User: The target is a DUF4157 domain-containing protein from Gammaproteobacteria.

Target sequence: MLEQIENWIDSTNLKYSSQKVSCDKFSNEFDGFYPTEFLKNAYYVVVDQIPKPDFVGLREMGLGDFVDMDAAGITYKNTYYILPHVATNLRVHFHELVHVAQ

Starting minibinder: QRRYSFSILKELFEIMLSAFPPDGDTLEDQLDSLEELADSFLSFLDSLLEEGYFTEEEYDEIVEEFEEIYEEEKDLLIEIFRRR

This is the structural model for those sequences.
């Protein structure tokens, strides 16, 4: 059931909460695009493996390609997760921050 | 009766689009990958319609909304690649 995605997202963000980094560090780089207050409440985590939903229903619904894709980043609510090789790429941070704002 | 709300399907699509960061070599590669992802989601919506989760009117509404979200992501990628 897709409601499980919300619970999974909340659990994932809680699991990584001690590793999250505030996006307020980008205030200068993104001046004119994102308010400082928004950046203070947006976070990223650098991870070796992008967290994926563990429940079976998405593949059975035909979304197996999404579950299995090799993403370099992903946004769950106010937190995004990125691989180390994109962690210094401001275009990646900007893109994920739009999804945080969504 | 509808099993999934529009808001949960919208959230899922936005998560899928966020999994597409612009770390590729060219805008054209990114737009091609975005289109493939959007086609996969449309096929998923088609299967929900076939299984009776939507009326045809509800399906038309949700597809129109998702096309708007898709166009917003496409515009975002274009803007990111132009702003070097």
């Amino acid at each position: 059931m897709l409601e499980q995605i919300e619970n999974w997202i909340d659990s994932t963000n809680l699991k990584y909460s001690s590793q999250k980094v505030s996006c307020d560090k980008f205030s200068n780089e993104f001046d004119g695009f994102y308010p400082t207050e928004f950046l203070k409440n947006a976070y990223y985590v650098v991870v070796d493996q992008i967290p994926k939903p563990d429940f079976v229903g998405l593949r059975e619904m035909g979304l197996g390609d999404f579950v299995d894709m090799d993403a370099a980043g992903i946004t769950y609510k106010n937190t995004y997760y990125i691989l180390p090789h994109v962690a210094t790429n401001l275009r990646v941070h900007f893109h994920e921050l739009v999804h945080v704002a969504q | 009766q509808r099993r999934y709300s529009f808001s949960i399907l919208k959230e899922l699509f936005e998560i899928m689009l966020s999994a597409f960061p612009p770390d590729g070599d060219t805008l054209e590669d990114q737009l091609d990958s975005l289109e493939e992802l959007a086609d996969s989601f449309l096929s998923f919506l088609d299967s929900l319609l076939e299984e009776g989760y939507f009326t045809e009117e509800e399906y038309d509404e949700i597809v129109e909304e998702f096309e708007e979200i898709y166009e917003e992501e496409k515009d975002l990628l274009i803007e990111i690649f132009r702003r070097r």

Reply: All structures and binding effects here are computed predictions, not experimental measurements.

User: The first candidate makes F20→E and S47→I in the binder. F20, in a loop, grazes target H95, and S47, in helix 2, grazes target M61. What happens?

Reply: It ranks better and becomes the running best. E20 forms a salt bridge with target R91, lies against V92 and makes backbone hydrogen bonds with A72 and G73, though it sits near the like-charged E96. Binder G24 also hydrogen-bonds to R91, while I47 packs against target M61. Charge pairing and hydrophobic contact may both help.

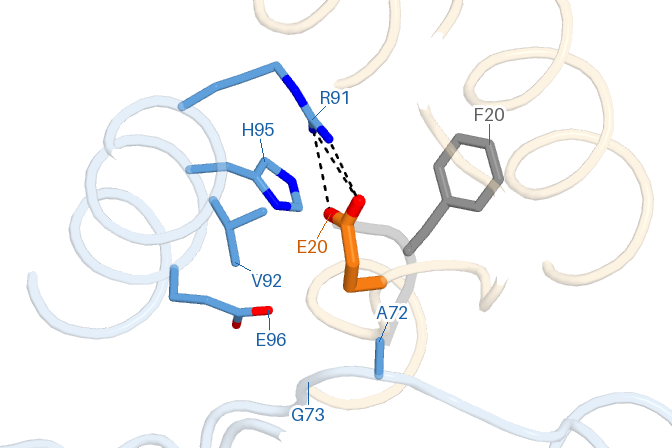
F20→E near target A72, G73, R91 and V92, with the old side chain gray, the new one orange and target residues blue. Only one of the repeated predictions is pictured each time, with dashes for its possible hydrogen bonds; the text counts only contacts that most of the models share.

User: How about L12→N with G24→D? L12, in helix 1, rests on target L2, and G24 has that backbone bond to R91.

Reply: The pair is predicted to destabilize the complex greatly, and the binder adopts a different pose. N12 now meets target D31 and F33, and D24 has no stable partner. Losing a hydrophobic anchor or a flexible glycine could be responsible.

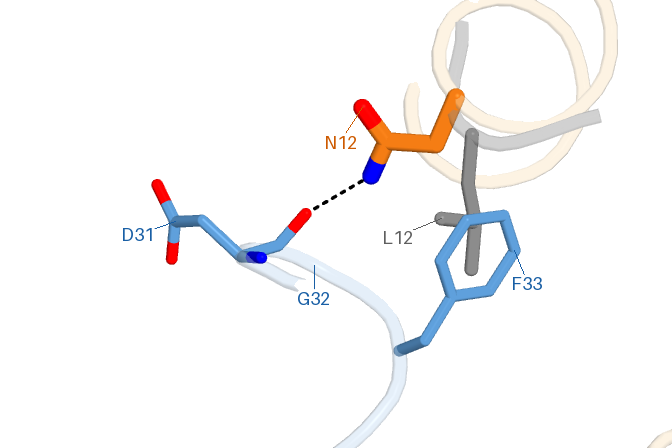
L12→N near target D31, G32 and F33, with the old binder laid onto the new pose.

User: And E11→W with F41→I? E11 sits near the like-charged target E6, and F41 brushes target L63.

Reply: This is a far poorer predicted binder. W11 lies against target E6, I9 and K77, I41 loses touch, and binder S40 trades its bond to target G62 for one to D65. The smaller residue at 41 may disturb helix 2, but the contacts give no clear cause.

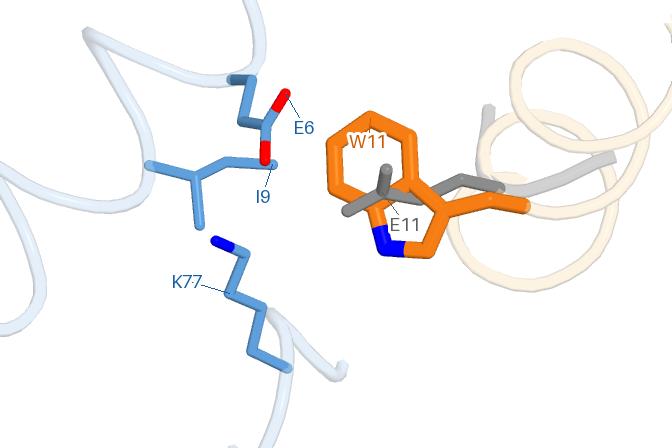
E11→W beside target E6, I9 and K77.

User: Next are Y4→F, E14→Q and E20→P. Y4 touches target L2, E14 hydrogen-bonds to target H99, and E20 pairs with R91.

Reply: The candidate ranks worse. F4 leaves L2, while Q14 keeps a backbone bond to H99 and reaches target Q102. P20, lacking both charge and a backbone NH, loses the salt bridge and the G73 bond. G24 also releases R91, so a loosened loop is a plausible cause.

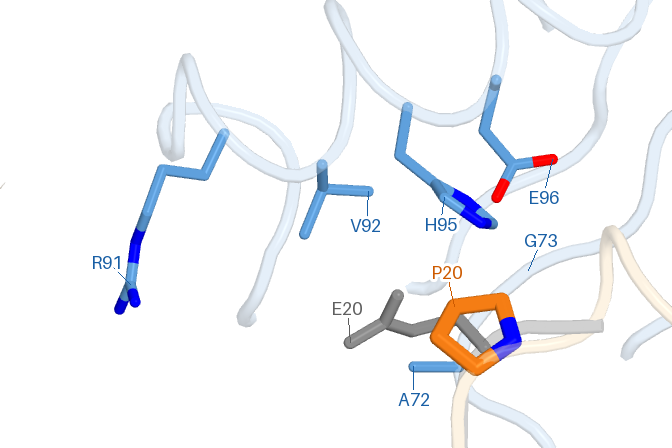
E20→P near target A72, G73, R91 and V92.

User: What about E20→F, P21→M and E73→S? Besides E20's salt bridge, this involves P21's contact with target M69 and E73's hydrogen bonds from helix 3 to target H95 and H99.

Reply: They are predicted to impair binding severely. F20 keeps the backbone bonds but cannot pair with R91, M21 shifts to target A71, and S73 hardly reaches H99. Losing polar links at two sites probably outweighs the added hydrophobic contact.

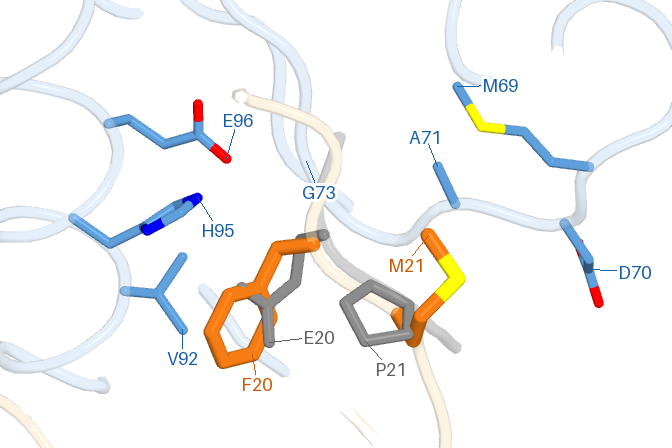
E20→F and P21→M near target M69, A71, G73, V92 and H95.

User: Consider I8→K, I80→L and R84→Q. I8 touches target L2, I80 lies on target R91, F94 and H95, and R84 has no lasting contact.

Reply: This version is predicted to bind more tightly and becomes the running best. K8 forms a salt bridge with target E6, L80 keeps the same partners, and Q84 skims R91. Better charge matching may explain it: a positive charge arrives beside E6 and another disappears near R91.

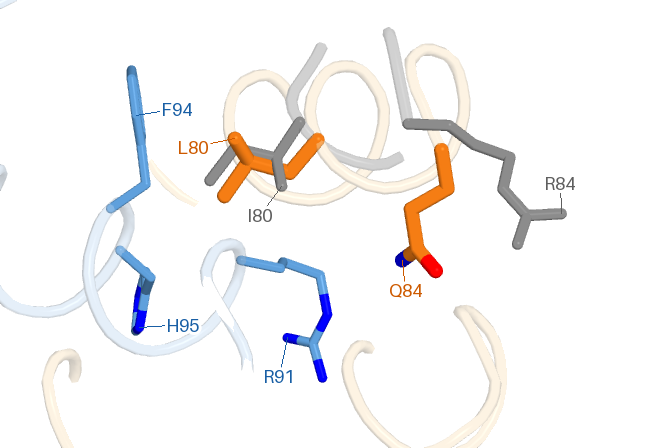
I80→L and R84→Q beside target R91, F94 and H95.

User: What of R2→M and L17→I? R2 has no regular target partner, and L17 lightly touches target H95 and H99.

Reply: Predicted binding is weaker. M2 remains free and I17 presses on H99, while the backbone bonds from binder E14 to H99 and from E20 to target A72 vanish. The branched isoleucine may shift its neighbors.

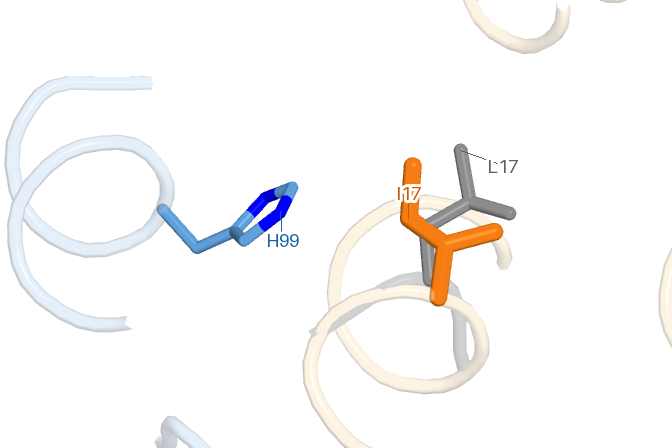
L17→I beside target H99.

User: Suppose we make I15→S, S40→I and I47→M. I15 covers target I74 and Y76, S40 bonds to target G62's backbone, and I47 meets M61.

Reply: The ranking hardly moves, so the running best stays. S15 gives up I74 but bonds to target T75's backbone. I40 lies on target L63, D65 and F66, and M47 on E60 and M61. Hydrophobic gains and losses may cancel.

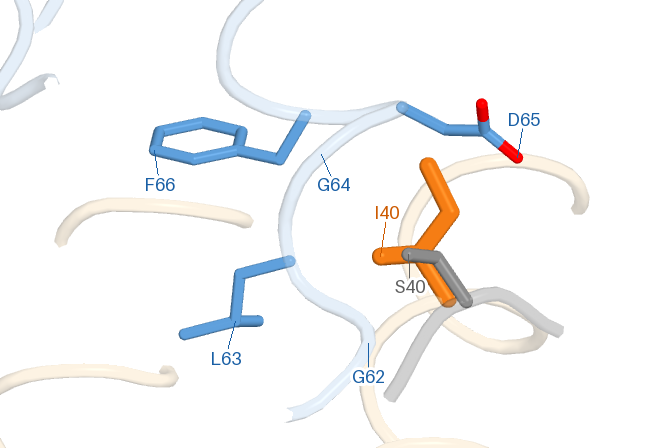
S40→I beside target G62, L63, D65 and F66.

User: And A19→F with E20→K? A19 contacts target M69 and I74, and E20 has its salt bridge to R91.

Reply: The candidate ranks far worse. F19 adds target A71, and K20 keeps the backbone bonds, but its salt bridge and G24's bond are gone. Binder D25 pairs with R91 instead, apparently without compensating. Lysine near arginine is a likely liability, though phenylalanine's bulk may contribute.

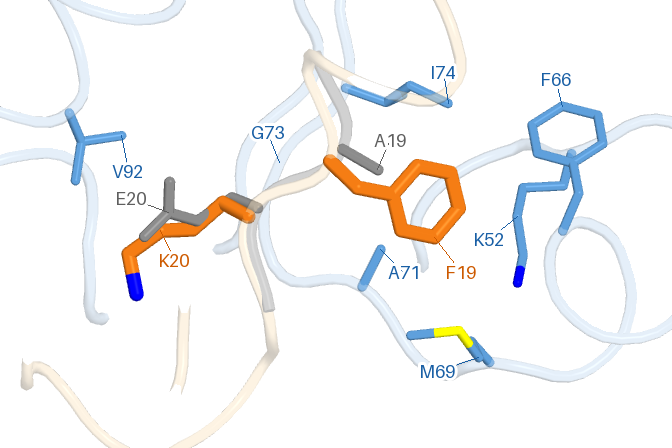
A19→F and E20→K near target M69, A71, G73, I74 and V92.

User: What if S40→I comes with R2→E? S40 bonds to G62, and R2 is unpaired.

Reply: The combination is predicted to stabilize the complex and becomes the running best. I40 again covers L63, D65 and F66, while binder E36 and L48 pick up target M69 and M61. Isoleucine plausibly suits this largely hydrophobic patch. E2 has no steady contact, although its charge could matter.

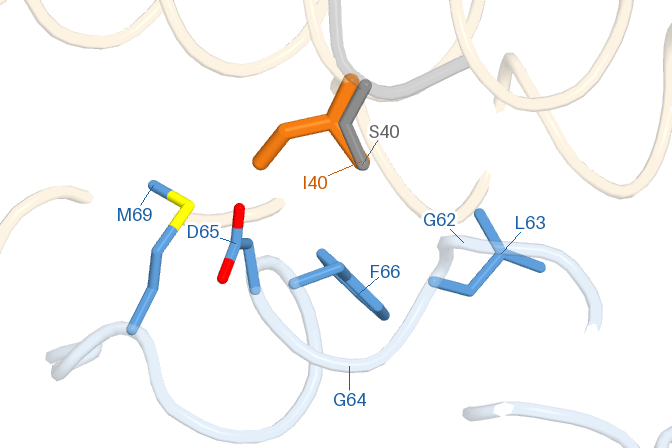
S40→I among target L63, D65, F66 and M69.

User: How do E14→Q and S33→W fare? E14 engages target H99 and Q102, and S33, in helix 2, just reaches M69.

Reply: Predicted binding is about the same, so neither is kept. Q14 preserves those contacts, suggesting that its charge is dispensable. W33 spreads over target M69, D70 and A71 without evident benefit.

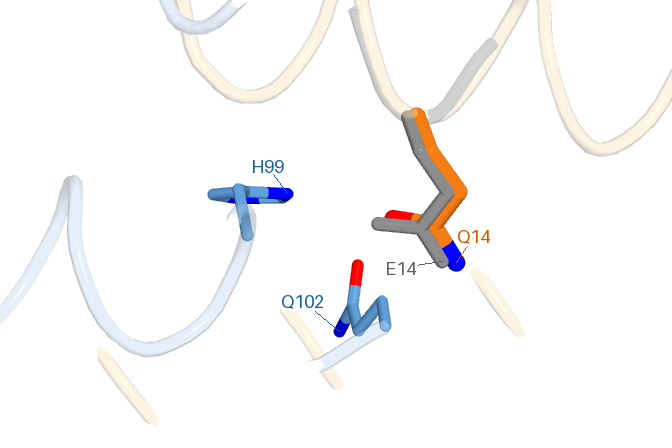
E14→Q beside target H99 and Q102.

User: And E36→L with L37→R? Both touch target M69, and L37 also touches F66.

Reply: They rank about level with the running best, which stands. Both keep their partners, perhaps because arginine's long carbon chain can stand in for leucine here.

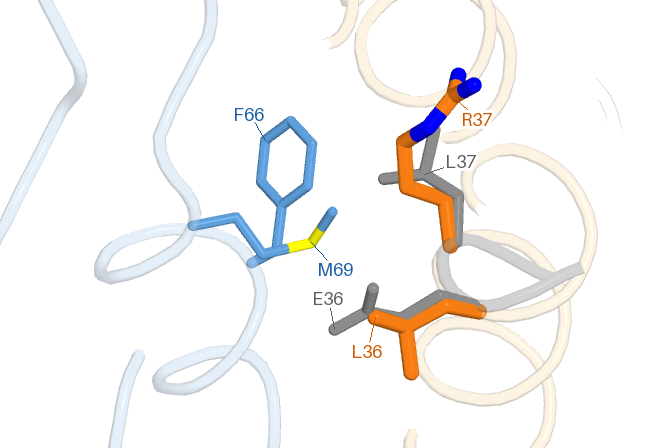
E36→L and L37→R beside target F66 and M69.

User: What about E2→D and L76→V? E2 is free, and L76, in helix 3, meets target V98.

Reply: The ranking is essentially unchanged, and neither carries forward. D2 stays free and V76 still reaches V98, so a smaller hydrophobic residue seems sufficient.

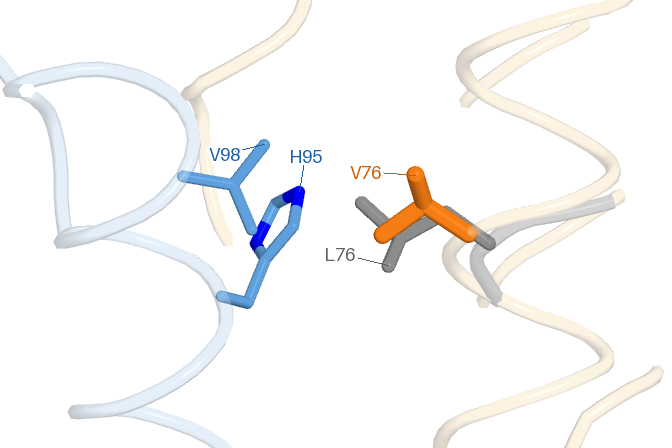
L76→V near target H95 and V98.

User: Take E2→S, D25→Y and F81→Y. Of these, only F81 has a steady target contact, with R91.

Reply: The candidate is neither a better nor a poorer predicted binder, and is set aside. S2 and Y25 find no partners. Y81 adds a hydrogen bond to R91, which may gain little if it merely replaces one to water.

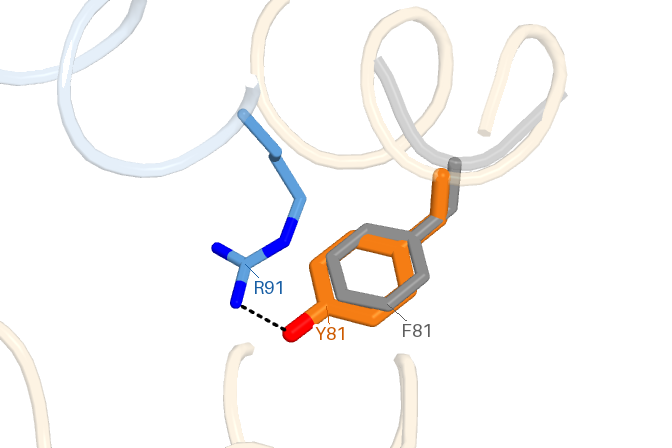
F81→Y beside target R91.

User: What do P22→A and L48→A do? P22 touches target D70 and bonds through its backbone to target H85, while L48 rests on M61.

Reply: They leave predicted binding much as it was and are not retained. A22 bonds to D70's backbone instead. A48 nearly loses M61, but binder Y53 now touches it, possibly compensating.

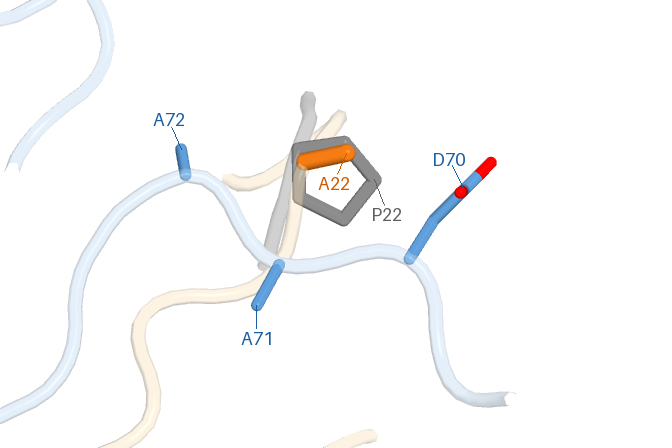
P22→A beside target D70, A71 and A72.

User: How about E14→Q, E36→G and D60→E? E14 engages H99 and Q102, E36 touches M69, and D60 has no target partner.

Reply: The predicted complex is about as stable, so the running best holds. Q14 keeps its H99 bonds, while G36 and binder E60 make no lasting contact. The side chain at 36 appears expendable.

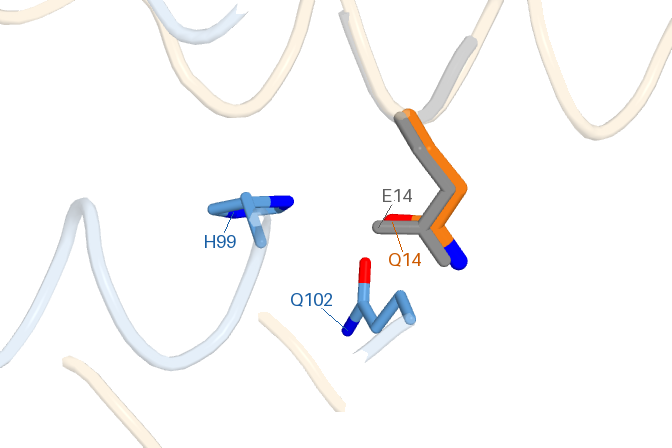
E14→Q near target H99 and Q102.

User: And S33→W, E36→G and L48→A together? S33 brushes M69, E36 rests on it, and L48 meets M61.

Reply: The set ranks about the same and is not adopted. W33 covers M69 and A71 as position 36 loses contact, and binder Y53 again meets M61. These positions seem to tolerate such exchanges.

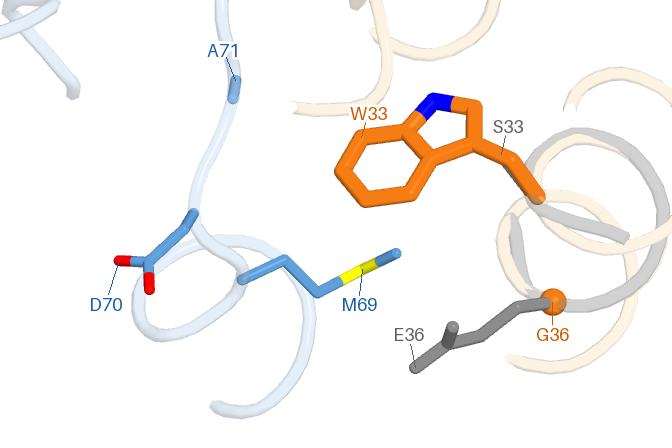
S33→W and E36→G near target M69, D70 and A71.

User: What about S18→T with I47→E? S18 bonds to target T75's backbone and touches H99, and I47 lies on M61.

Reply: The pair is predicted to bind much more weakly. T18 keeps serine's contacts, but binder E14 loses H99 and Q102, and E47 scarcely touches M61. Threonine's extra methyl may displace helix 1, or a charge may suit the methionine patch poorly, or both.

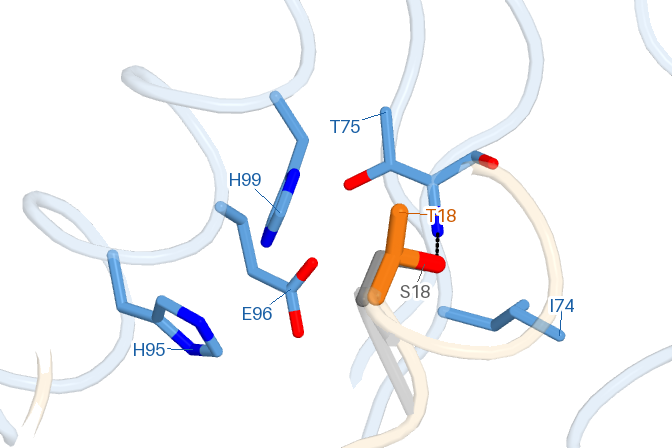
S18→T near target I74, T75, H95 and H99.

User: And Y4→M with L80→D? Y4 touches L2, and L80 lies across R91, F94 and H95.

Reply: This is a poorer predicted binder. M4 retains L2, whereas D80 only grazes F94 and H95 and forms no salt bridge with R91. A short, charged side chain probably cannot replace leucine against those rings.

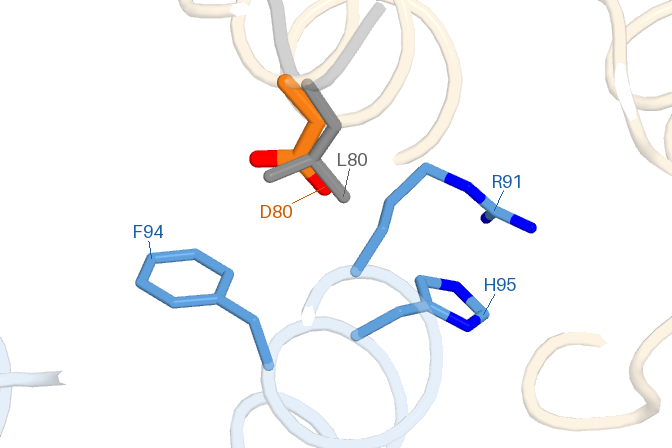
L80→D near target R91, F94 and H95.

User: Which design is best overall, and what does this target want?

Reply: The best carries R2→E, I8→K, F20→E, S40→I, S47→I, I80→L and R84→Q. It ranks far better than the start, with a confidently predicted interface.

Final sequence: QERYSFSKLKELFEIMLSAEPPDGDTLEDQLDSLEELADIFLSFLDILLEEGYFTEEEYDEIVEEFEEIYEEEKDLLIELFRRQ

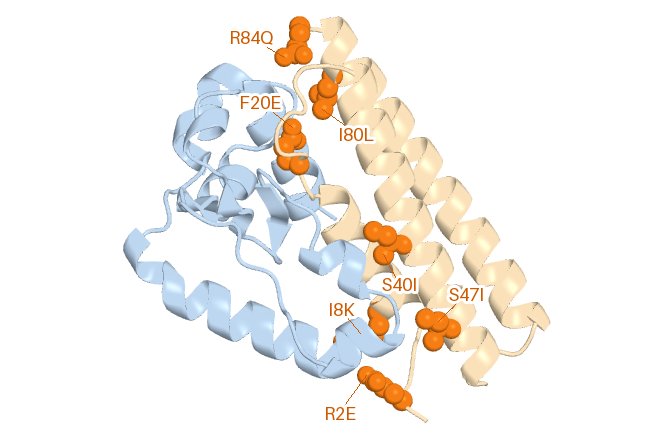
The whole final complex, with the target pale blue, the binder pale orange and side chains that differ from the start as orange spheres.

Mutations always came in groups, so individual roles are inferences. The predictions favor glutamate at binder position 20, paired with target R91, in a loop that bonds to the backbone of A72 and G73. They also favor lysine at 8 opposite target E6, and hydrogen-bonding residues at 14, 18 and 73 facing target H99, T75 and H95.

Hydrophobic side chains are favored at binder 12 against target L2, at 40 against L63 and F66, at 47 against M61, and at 80 against F94 and H95. Binder M16 and F44, never varied, also cover L63. Positions 33, 36, 37, 48 and 76 appear tolerant, and extra contacts around target M69 bring no clear predicted gain.

The predictions argue against replacing E20, putting acidic residues at 47 or 80, or making 12 polar. More tentatively, they discourage branching close to the backbone at 17 and 18, and replacing G24 or F41.